# Nanobody variants against a Dioscorea Bet v I/Major latex protein domain-containing protein

Target sequence: MVVGGFSEELKSSVSPARLWKAAVSHVHIMLPKISPQFVASMEIVQGDGGVGTIKVITFTHAIKELSVLKIHVDEVDEEKFHYKYSVVEGGNPNYESSSYKYKFEPSEDGGCLCKVSGEYKTIGDYEPTEQEKVLGKEGFLNTFMAIDAYLQANPNECA

Starting nanobody, numbered sequentially rather than by an antibody scheme: EVQLVESGGGVVQPGGSLRLSCAASGSGLTIRLGAWYRQAPGKQRELVALIGNEVFIESADSVKGRFTISRVNAKDTVYLQMNSLRPEDTALYYCYMYIRGESVVEHYWGQGTLVTVSS

Folding the sequences together gives this model.
């Protein structure tokens, strides 16, 4: 079993509360609006946003080998802006598990220091290619940066 | 200190073309995401197009098929090719980038370059 992942820190002028709303509590509304080239829809299919919630992302044909991603909410702390989810369907078939975390900390200028990370465990001794590792990391980070960019352009949304 | 420098704006007739460029100044930079926004007089700033990597591209419905965003990492530059321009495309166009410095990814705005489409 091979374990790996990534961590990144991003500074944003958007507040933790706005980022939380767009990236966590209302992501099923926001993501199809922000990334319509890749995201056809996103739905909460079980739960109310708390731990145990199941969310399903349906992709457009722009993503050739993946039509659906199903995630499970593992951790949610609205007071500290901590969020973790695991991929339960549509992830890399060579992974036993993969998960992603957000932690939004207020910064002194009213913005946010965004701590984001991903983690995977492989089935058996499978060694992920560099392309596999980069693709998962960049897909997640590009989506997050697109959300932040959208909020910069639309100051009244998720207010 | 990172600065974004936009160029390529100007006055063009309807149906014409312009290519905007935005270069990041500094050393040791890695562009994570680039974007173009625009703001017409009396209106809110709106996203025109963004590019993360060569496959992660989004654009506004109003410009699909007419505008193409691209990037050349060796030049730390993001481009917007604008074809079939219309009077409603008249606006101040701003470059926006997420750039990784030594340890943290930060976002930056350019000062804007004016595009005027009129006969």

All structures and effects of substitutions described here are computed predictions, not measurements.

## G52P+E58R+Y96N+E106G

Q: What does G52P+E58R+Y96N+E106G do to the starting nanobody?

A: The variant is predicted to bind worse, so the start remains the incumbent, the best design so far. In CDR2, Pro52 meets target Asn142, while Arg58 trades hydrogen bonds with target Ser35 and Gln37 for contact with Phe38 and Ile63. In CDR3, Asn96 withdraws from target Ala149 and Gly106 gives up a salt bridge to Lys11. The whole pose shifts, obscuring individual effects.

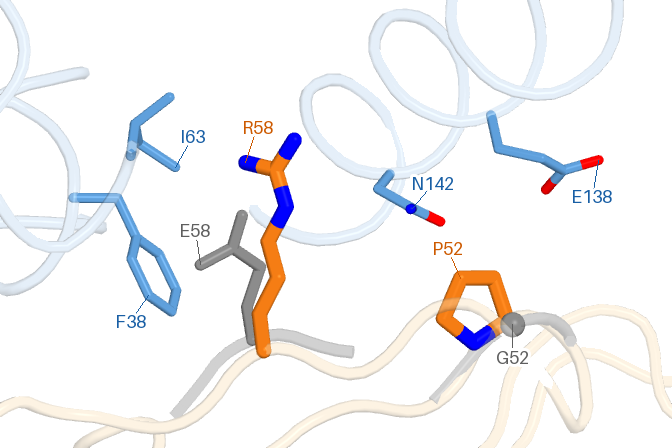
E58R and G52P near target Phe38, Ile63 and Asn142, with the old binder laid onto the new pose (old side chains gray, new orange, target residues blue). Only one of the repeated predictions is pictured each time, with dashes for its possible hydrogen bonds; a bond that most other predictions lack is treated as absent in the text.

## E58I

Q: How does E58I fare in CDR2?

A: The modelled interface improves, and this variant becomes the incumbent. Ile58 cannot make the glutamate's hydrogen bonds, but it stays against target Ser35 and Gln37 and adds Phe38. Binder Ser59 also gains a backbone hydrogen bond to Gln37. A nonpolar side chain plausibly suits the neighboring aromatic ring better than a charge does.

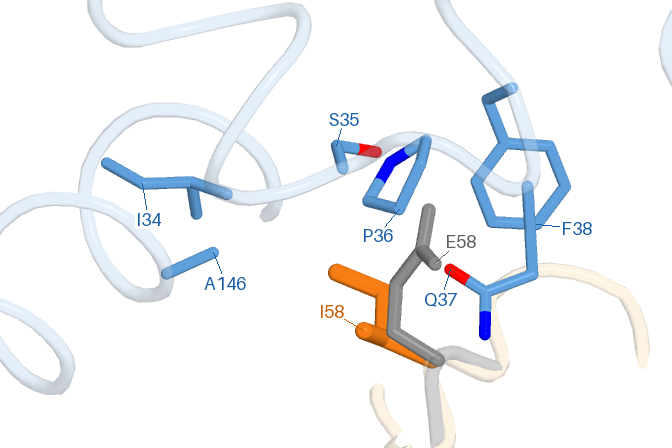
E58I beside target Ser35, Gln37 and Phe38.

## S59D

Q: What about S59D, one position along?

A: It is predicted to be neutral and is not kept. Asp59 makes the same hydrogen bond to target Gln37 as the serine. That bond uses the binder's backbone, which may explain why the side chain matters little.

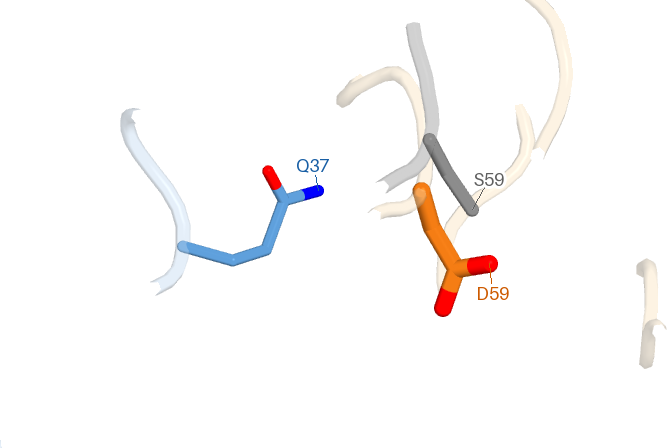
S59D next to target Gln37.

## R32K+G52I+F56Y+Y98F

Q: What comes of R32K+G52I+F56Y+Y98F, spanning all three CDRs?

A: This variant is predicted to bind far better and takes over as the incumbent. Lys32 forms a salt bridge with target Glu138, where the arginine paired with Glu8. Ile52 lies against target Asn142 and Met145, supplying nonpolar surface that glycine lacked. Tyr56 keeps target Phe38 and hydrogen-bonds to Ser35, though it leaves Asn142 and Ala146.

Phe98 retains target Leu10, Met145 and Asp148, while the hydrogen bond to Asp148 passes to binder Tyr96. Binder Ile58 loses its hold on Ser35 and Phe38. No single substitution can be credited.

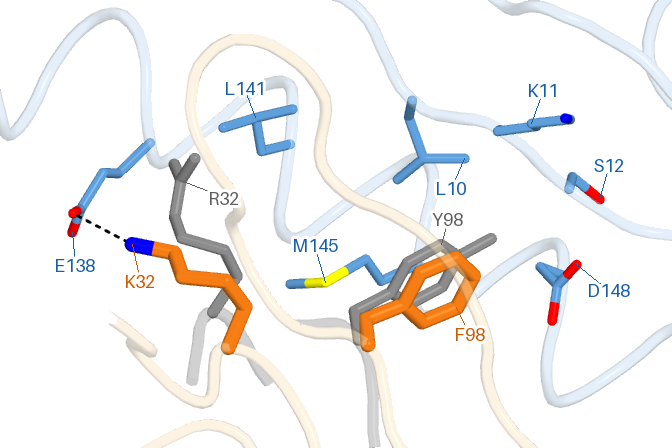
Y98F and R32K among target Leu10, Glu138, Met145 and Asp148.

## Y56R+I58R+R100T+V104S

Q: How does Y56R+I58R+R100T+V104S compare?

A: It is computed to be strongly unfavorable and is dropped. The model finds no reliable placement, so only the removed contacts can be described: Tyr56 with target Ser35 and Phe38, Arg100's salt bridge with Glu8, and Val104 with Glu9 and Leu10. Adding arginines near Phe38 may compound those losses.

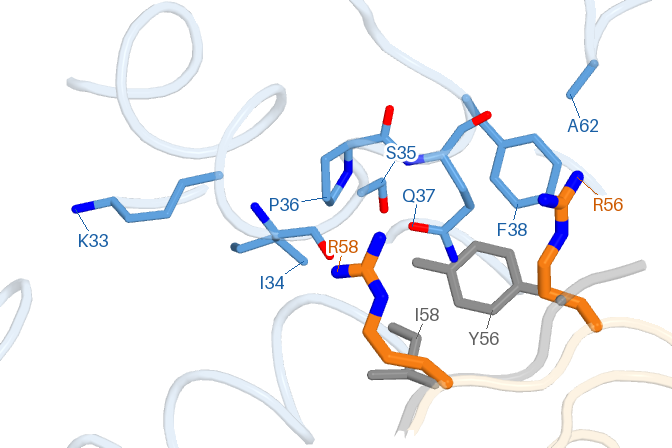
Y56R and I58R near target Ser35, Gln37 and Phe38, with the variant laid onto the incumbent's pose.

## L50E+V55I+I58P+Y96L

Q: What is the effect of L50E+V55I+I58P+Y96L?

A: The modelled interface deteriorates sharply, and the incumbent stays. The CDR2 positions had only marginal contacts, and now Glu50 just grazes target Gln37 while Ile55 and Pro58 make no lasting contact. Leu96 cannot hydrogen-bond to target Asp148, and framework Tyr37 loses its bond to the Ala149 backbone. Weaker anchoring on this target helix is a possible cause.

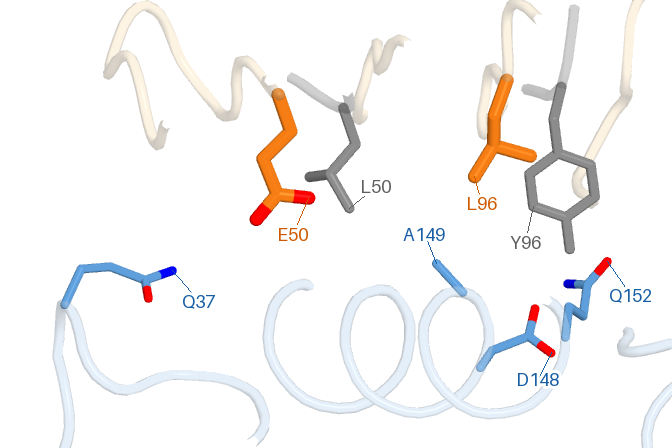
Y96L and L50E with target Gln37, Asp148, Ala149 and Gln152.

## I58P+S103D

Q: And I58P+S103D?

A: The pair is predicted to be harmless but brings no gain, so it is not kept. Like the residues they replace, Pro58 only brushes target Gln37 and Asp103 only brushes Glu9. Nearby, binder Tyr56 loses contacts while Leu50 and Asn53 gain some. The proline alone therefore seems unlikely to explain the previous result.

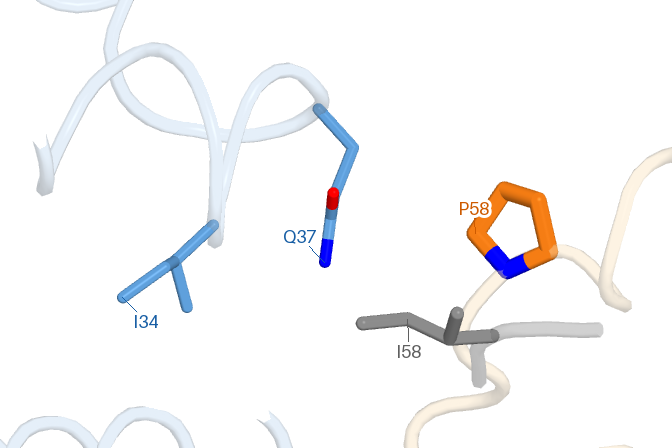
I58P near target Ile34 and Gln37.

## K32W+Y96Q+V104H+V105D

Q: Where does K32W+Y96Q+V104H+V105D lead?

A: Predicted binding is far worse, and the variant is discarded. Its position on the target is uncertain. It removes Lys32's salt bridge to target Glu138, Tyr96's bond to Asp148, and both CDR3 valines. Val105 paired its backbone with the target strand at Glu9 and Lys11 and sat against Leu10 and Leu141, nonpolar surroundings likely to disfavor aspartate.

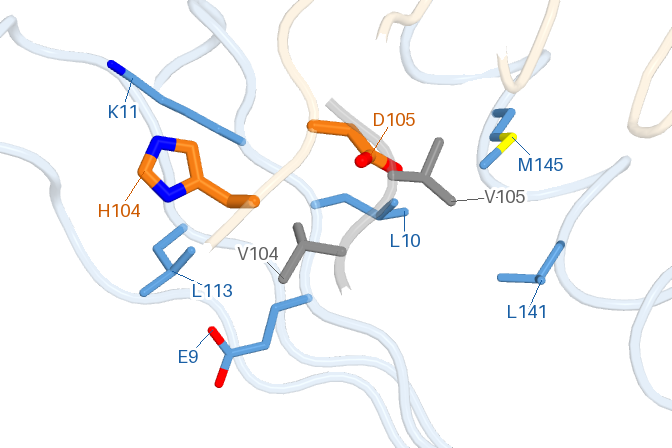
V105D and V104H by target Glu9, Leu10, Lys11 and Leu141.

## V55I+Y56F+F98Y+S103F

Q: What happens with V55I+Y56F+F98Y+S103F, which restores two starting residues?

A: The combination is computed to be neutral, leaving the incumbent in place. Phe56 exchanges the bond to target Ser35 for contact with Asn142 and Ala146. Tyr98 hydrogen-bonds to target Asp148 and the Lys11 backbone, while binder His107 loses its bonds to Lys11. Ile55 and Phe103 stay peripheral. Either aromatic residue appears acceptable at 56 and 98.

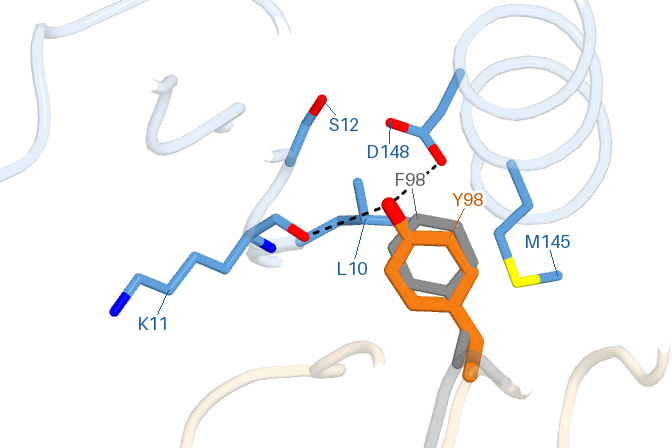
F98Y among target Leu10, Lys11, Met145 and Asp148.

## L33Y+Y56Q+R100F+E106D

Q: How does L33Y+Y56Q+R100F+E106D fare?

A: It is predicted to be highly deleterious and is set aside. No dependable complex emerges. In the incumbent, Leu33 touches target Met145, Tyr56 rests on Phe38, Arg100 pairs with Glu8 and Glu106 lies along Lys11. Losing the ring at 56 and the charge at 100 could both matter, but the effects cannot be separated.

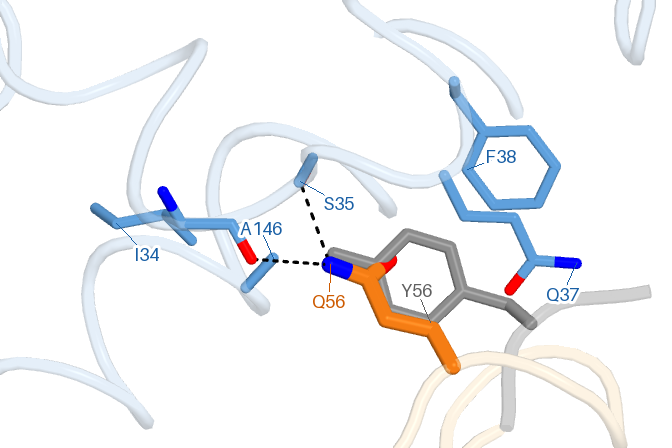
Y56Q near target Ser35, Phe38 and Ala146.

## E106S

Q: What does E106S do in CDR3?

A: Predicted binding is about the same, and Glu106 stays. Serine scarcely reaches target Lys11, and binder Val104 loses contact with Leu10. The glutamate's starting salt bridge to Lys11 is already absent in the incumbent, so there may be little to lose.

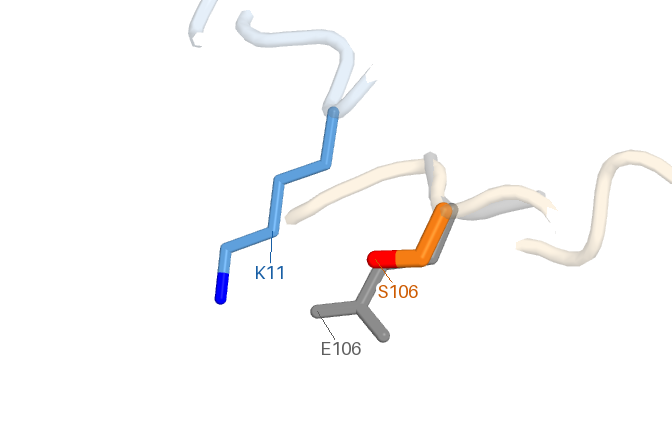
E106S beside target Lys11.

## I52L+R100H

Q: What follows from I52L+R100H?

A: The pair is predicted to be very harmful and is not adopted. Leu52 meets target Asn142 and Met145 just as isoleucine did. His100, shorter and mostly uncharged, reduces the salt bridge with target Glu8 to a hydrogen bond. Binder Phe98 and Val105 also lose Leu10 and Leu141, respectively. The contacts point toward position 100, although leucine's different shape could contribute.

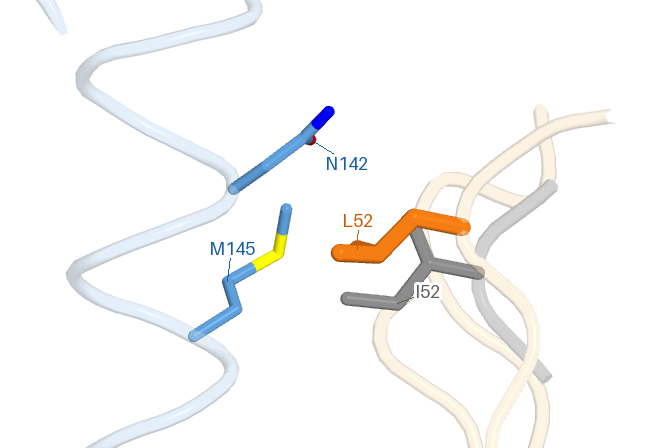
I52L against target Asn142 and Met145.

## I52Y

Q: And I52Y alone?

A: The modelled interface deteriorates greatly, so Ile52 stays. Tyr52 keeps target Asn142 but leaves Met145, instead reaching Phe38 and hydrogen-bonding to Gln37. Binder Tyr56 loses its bond to Ser35. The ring is probably too large for the space that isoleucine fills against the helix.

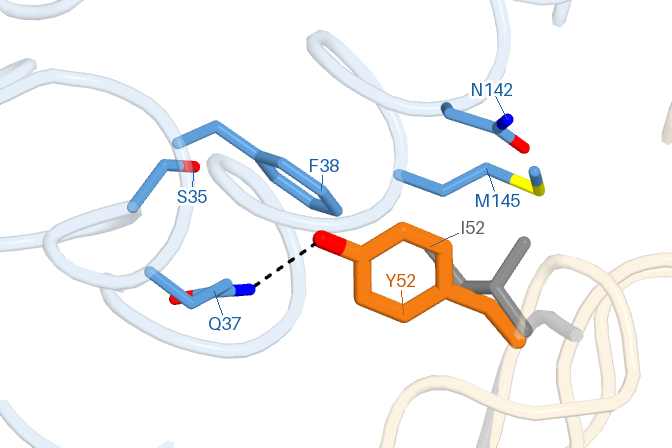
I52Y among target Gln37, Phe38, Asn142 and Met145.

## F98R+R100Q

Q: How does F98R+R100Q, moving an arginine within CDR3, turn out?

A: The variant is predicted to bind worse and is dropped. Arg98 keeps target Leu10 and Met145, forms a salt bridge with Asp148 and bonds to the Lys11 backbone. However, Gln100 hardly reaches target Glu8, and binder Lys32 loses Glu138 and Met145. The new ion pair apparently does not make up for these losses.

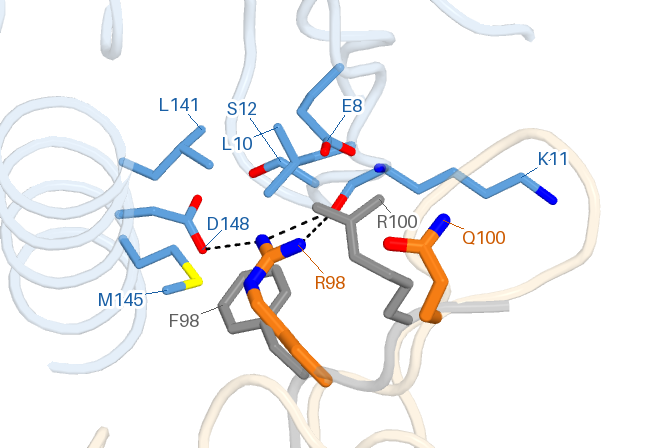
F98R and R100Q with target Glu8, Leu10, Met145 and Asp148.

## Y96H

Q: What does Y96H do at the base of CDR3?

A: It is computed to be unfavorable, and Tyr96 is retained. The shorter histidine loses the hydrogen bond to target Asp148, only grazing it and Gln152. Framework Tyr37 also lets go of target Ala149, Gln152 and Ala153. Tyrosine's reach seems to help seat this part of the nanobody on the helix.

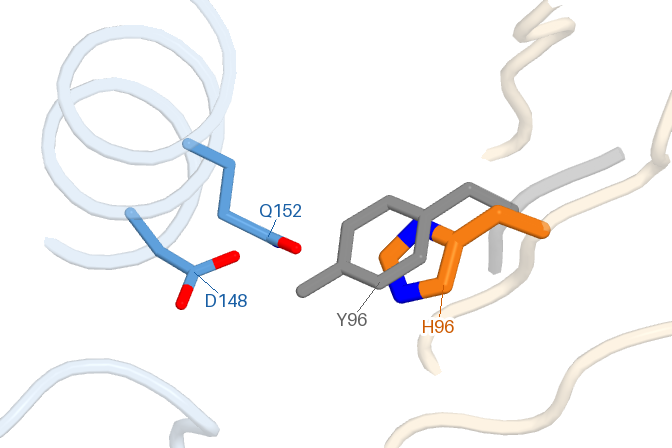
Y96H near target Asp148 and Gln152.

## Y56F+F98I

Q: What about Y56F+F98I?

A: Predicted binding is much worse, and the incumbent stands. Phe56 touches target Phe38 and Ala146 but cannot bond to Ser35. Ile98 keeps target Leu10 and Met145 but not Asp148. Binder Tyr96 loses its bond to Asp148, and Val104 leaves the target strand. Since Phe56 was tolerated earlier, the missing ring at 98 is the likelier cause.

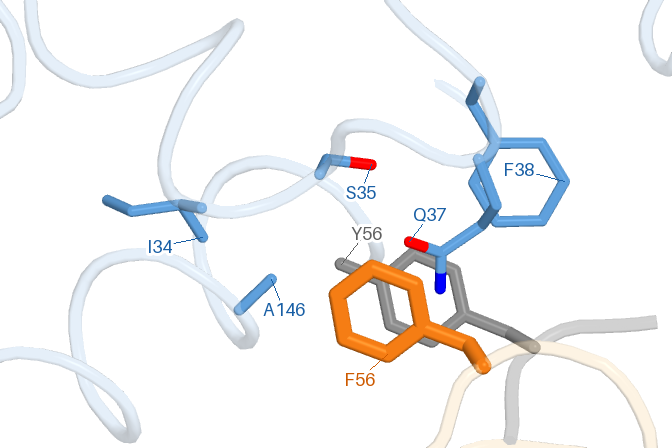
Y56F beside target Ser35, Phe38 and Ala146.

## L33M+H107P

Q: What comes of L33M+H107P, in CDR1 and CDR3?

A: The pair is predicted to be beneficial and becomes the incumbent. Met33 keeps target Met145 and extends to Ala149. Pro107 rests against target Lys11, giving up histidine's hydrogen bonds there and its contacts with Ser12 and Ser13. Methionine's reach or a stiffer loop could explain the gain, but neither substitution is tested alone.

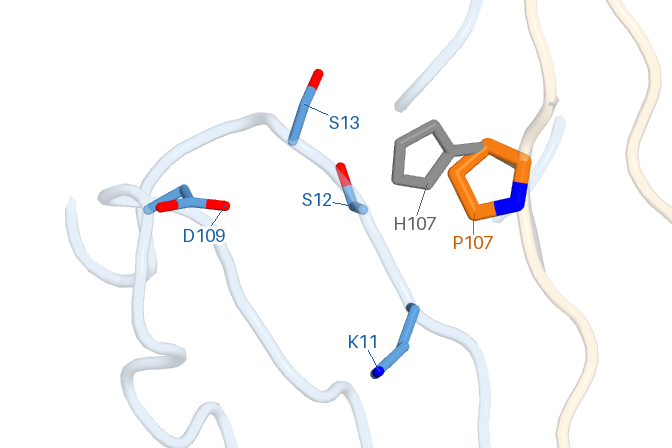
H107P by target Lys11, Ser12 and Ser13.

## The resulting design

The best design overall carries R32K+L33M+G52I+F56Y+E58I+Y98F+H107P. It is predicted to bind far better than the start, with a confidently modelled interface.

Final sequence: EVQLVESGGGVVQPGGSLRLSCAASGSGLTIKMGAWYRQAPGKQRELVALIINEVYIISADSVKGRFTISRVNAKDTVYLQMNSLRPEDTALYYCYMFIRGESVVEPYWGQGTLVTVSS

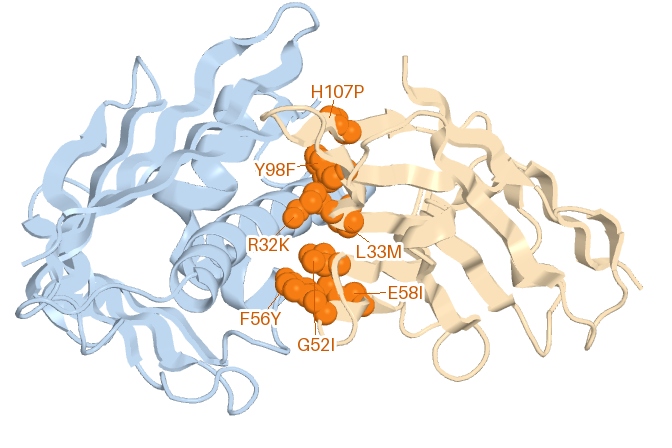
The final complex, with the target pale blue, the binder pale orange and side chains changed from the start as orange spheres.

## What this target wants from a binder

The predictions favor nonpolar cover around target Met145, Leu10 and Leu141, supplied by binder Met33, Ile52, Val105 and an aromatic residue at 98. Val105 also pairs its backbone with the target strand. Around this patch, they favor positive charges at 32 and 100, facing target Glu138 and Glu8, and a ring at 56 against Phe38. Binder Tyr96 and Tyr37 supply hydrogen bonds to the helix at Asp148, Ala149 and Gln152.

The clearest things to avoid, each predicted to be harmful alone, are tyrosine at 52 and histidine at 96. Every variant that replaces Arg100, removes the ring at 56 or 98, or puts aspartate at 105 also has worse predicted binding, though always alongside other substitutions. Binder positions 59, 103 and 106 appear more tolerant.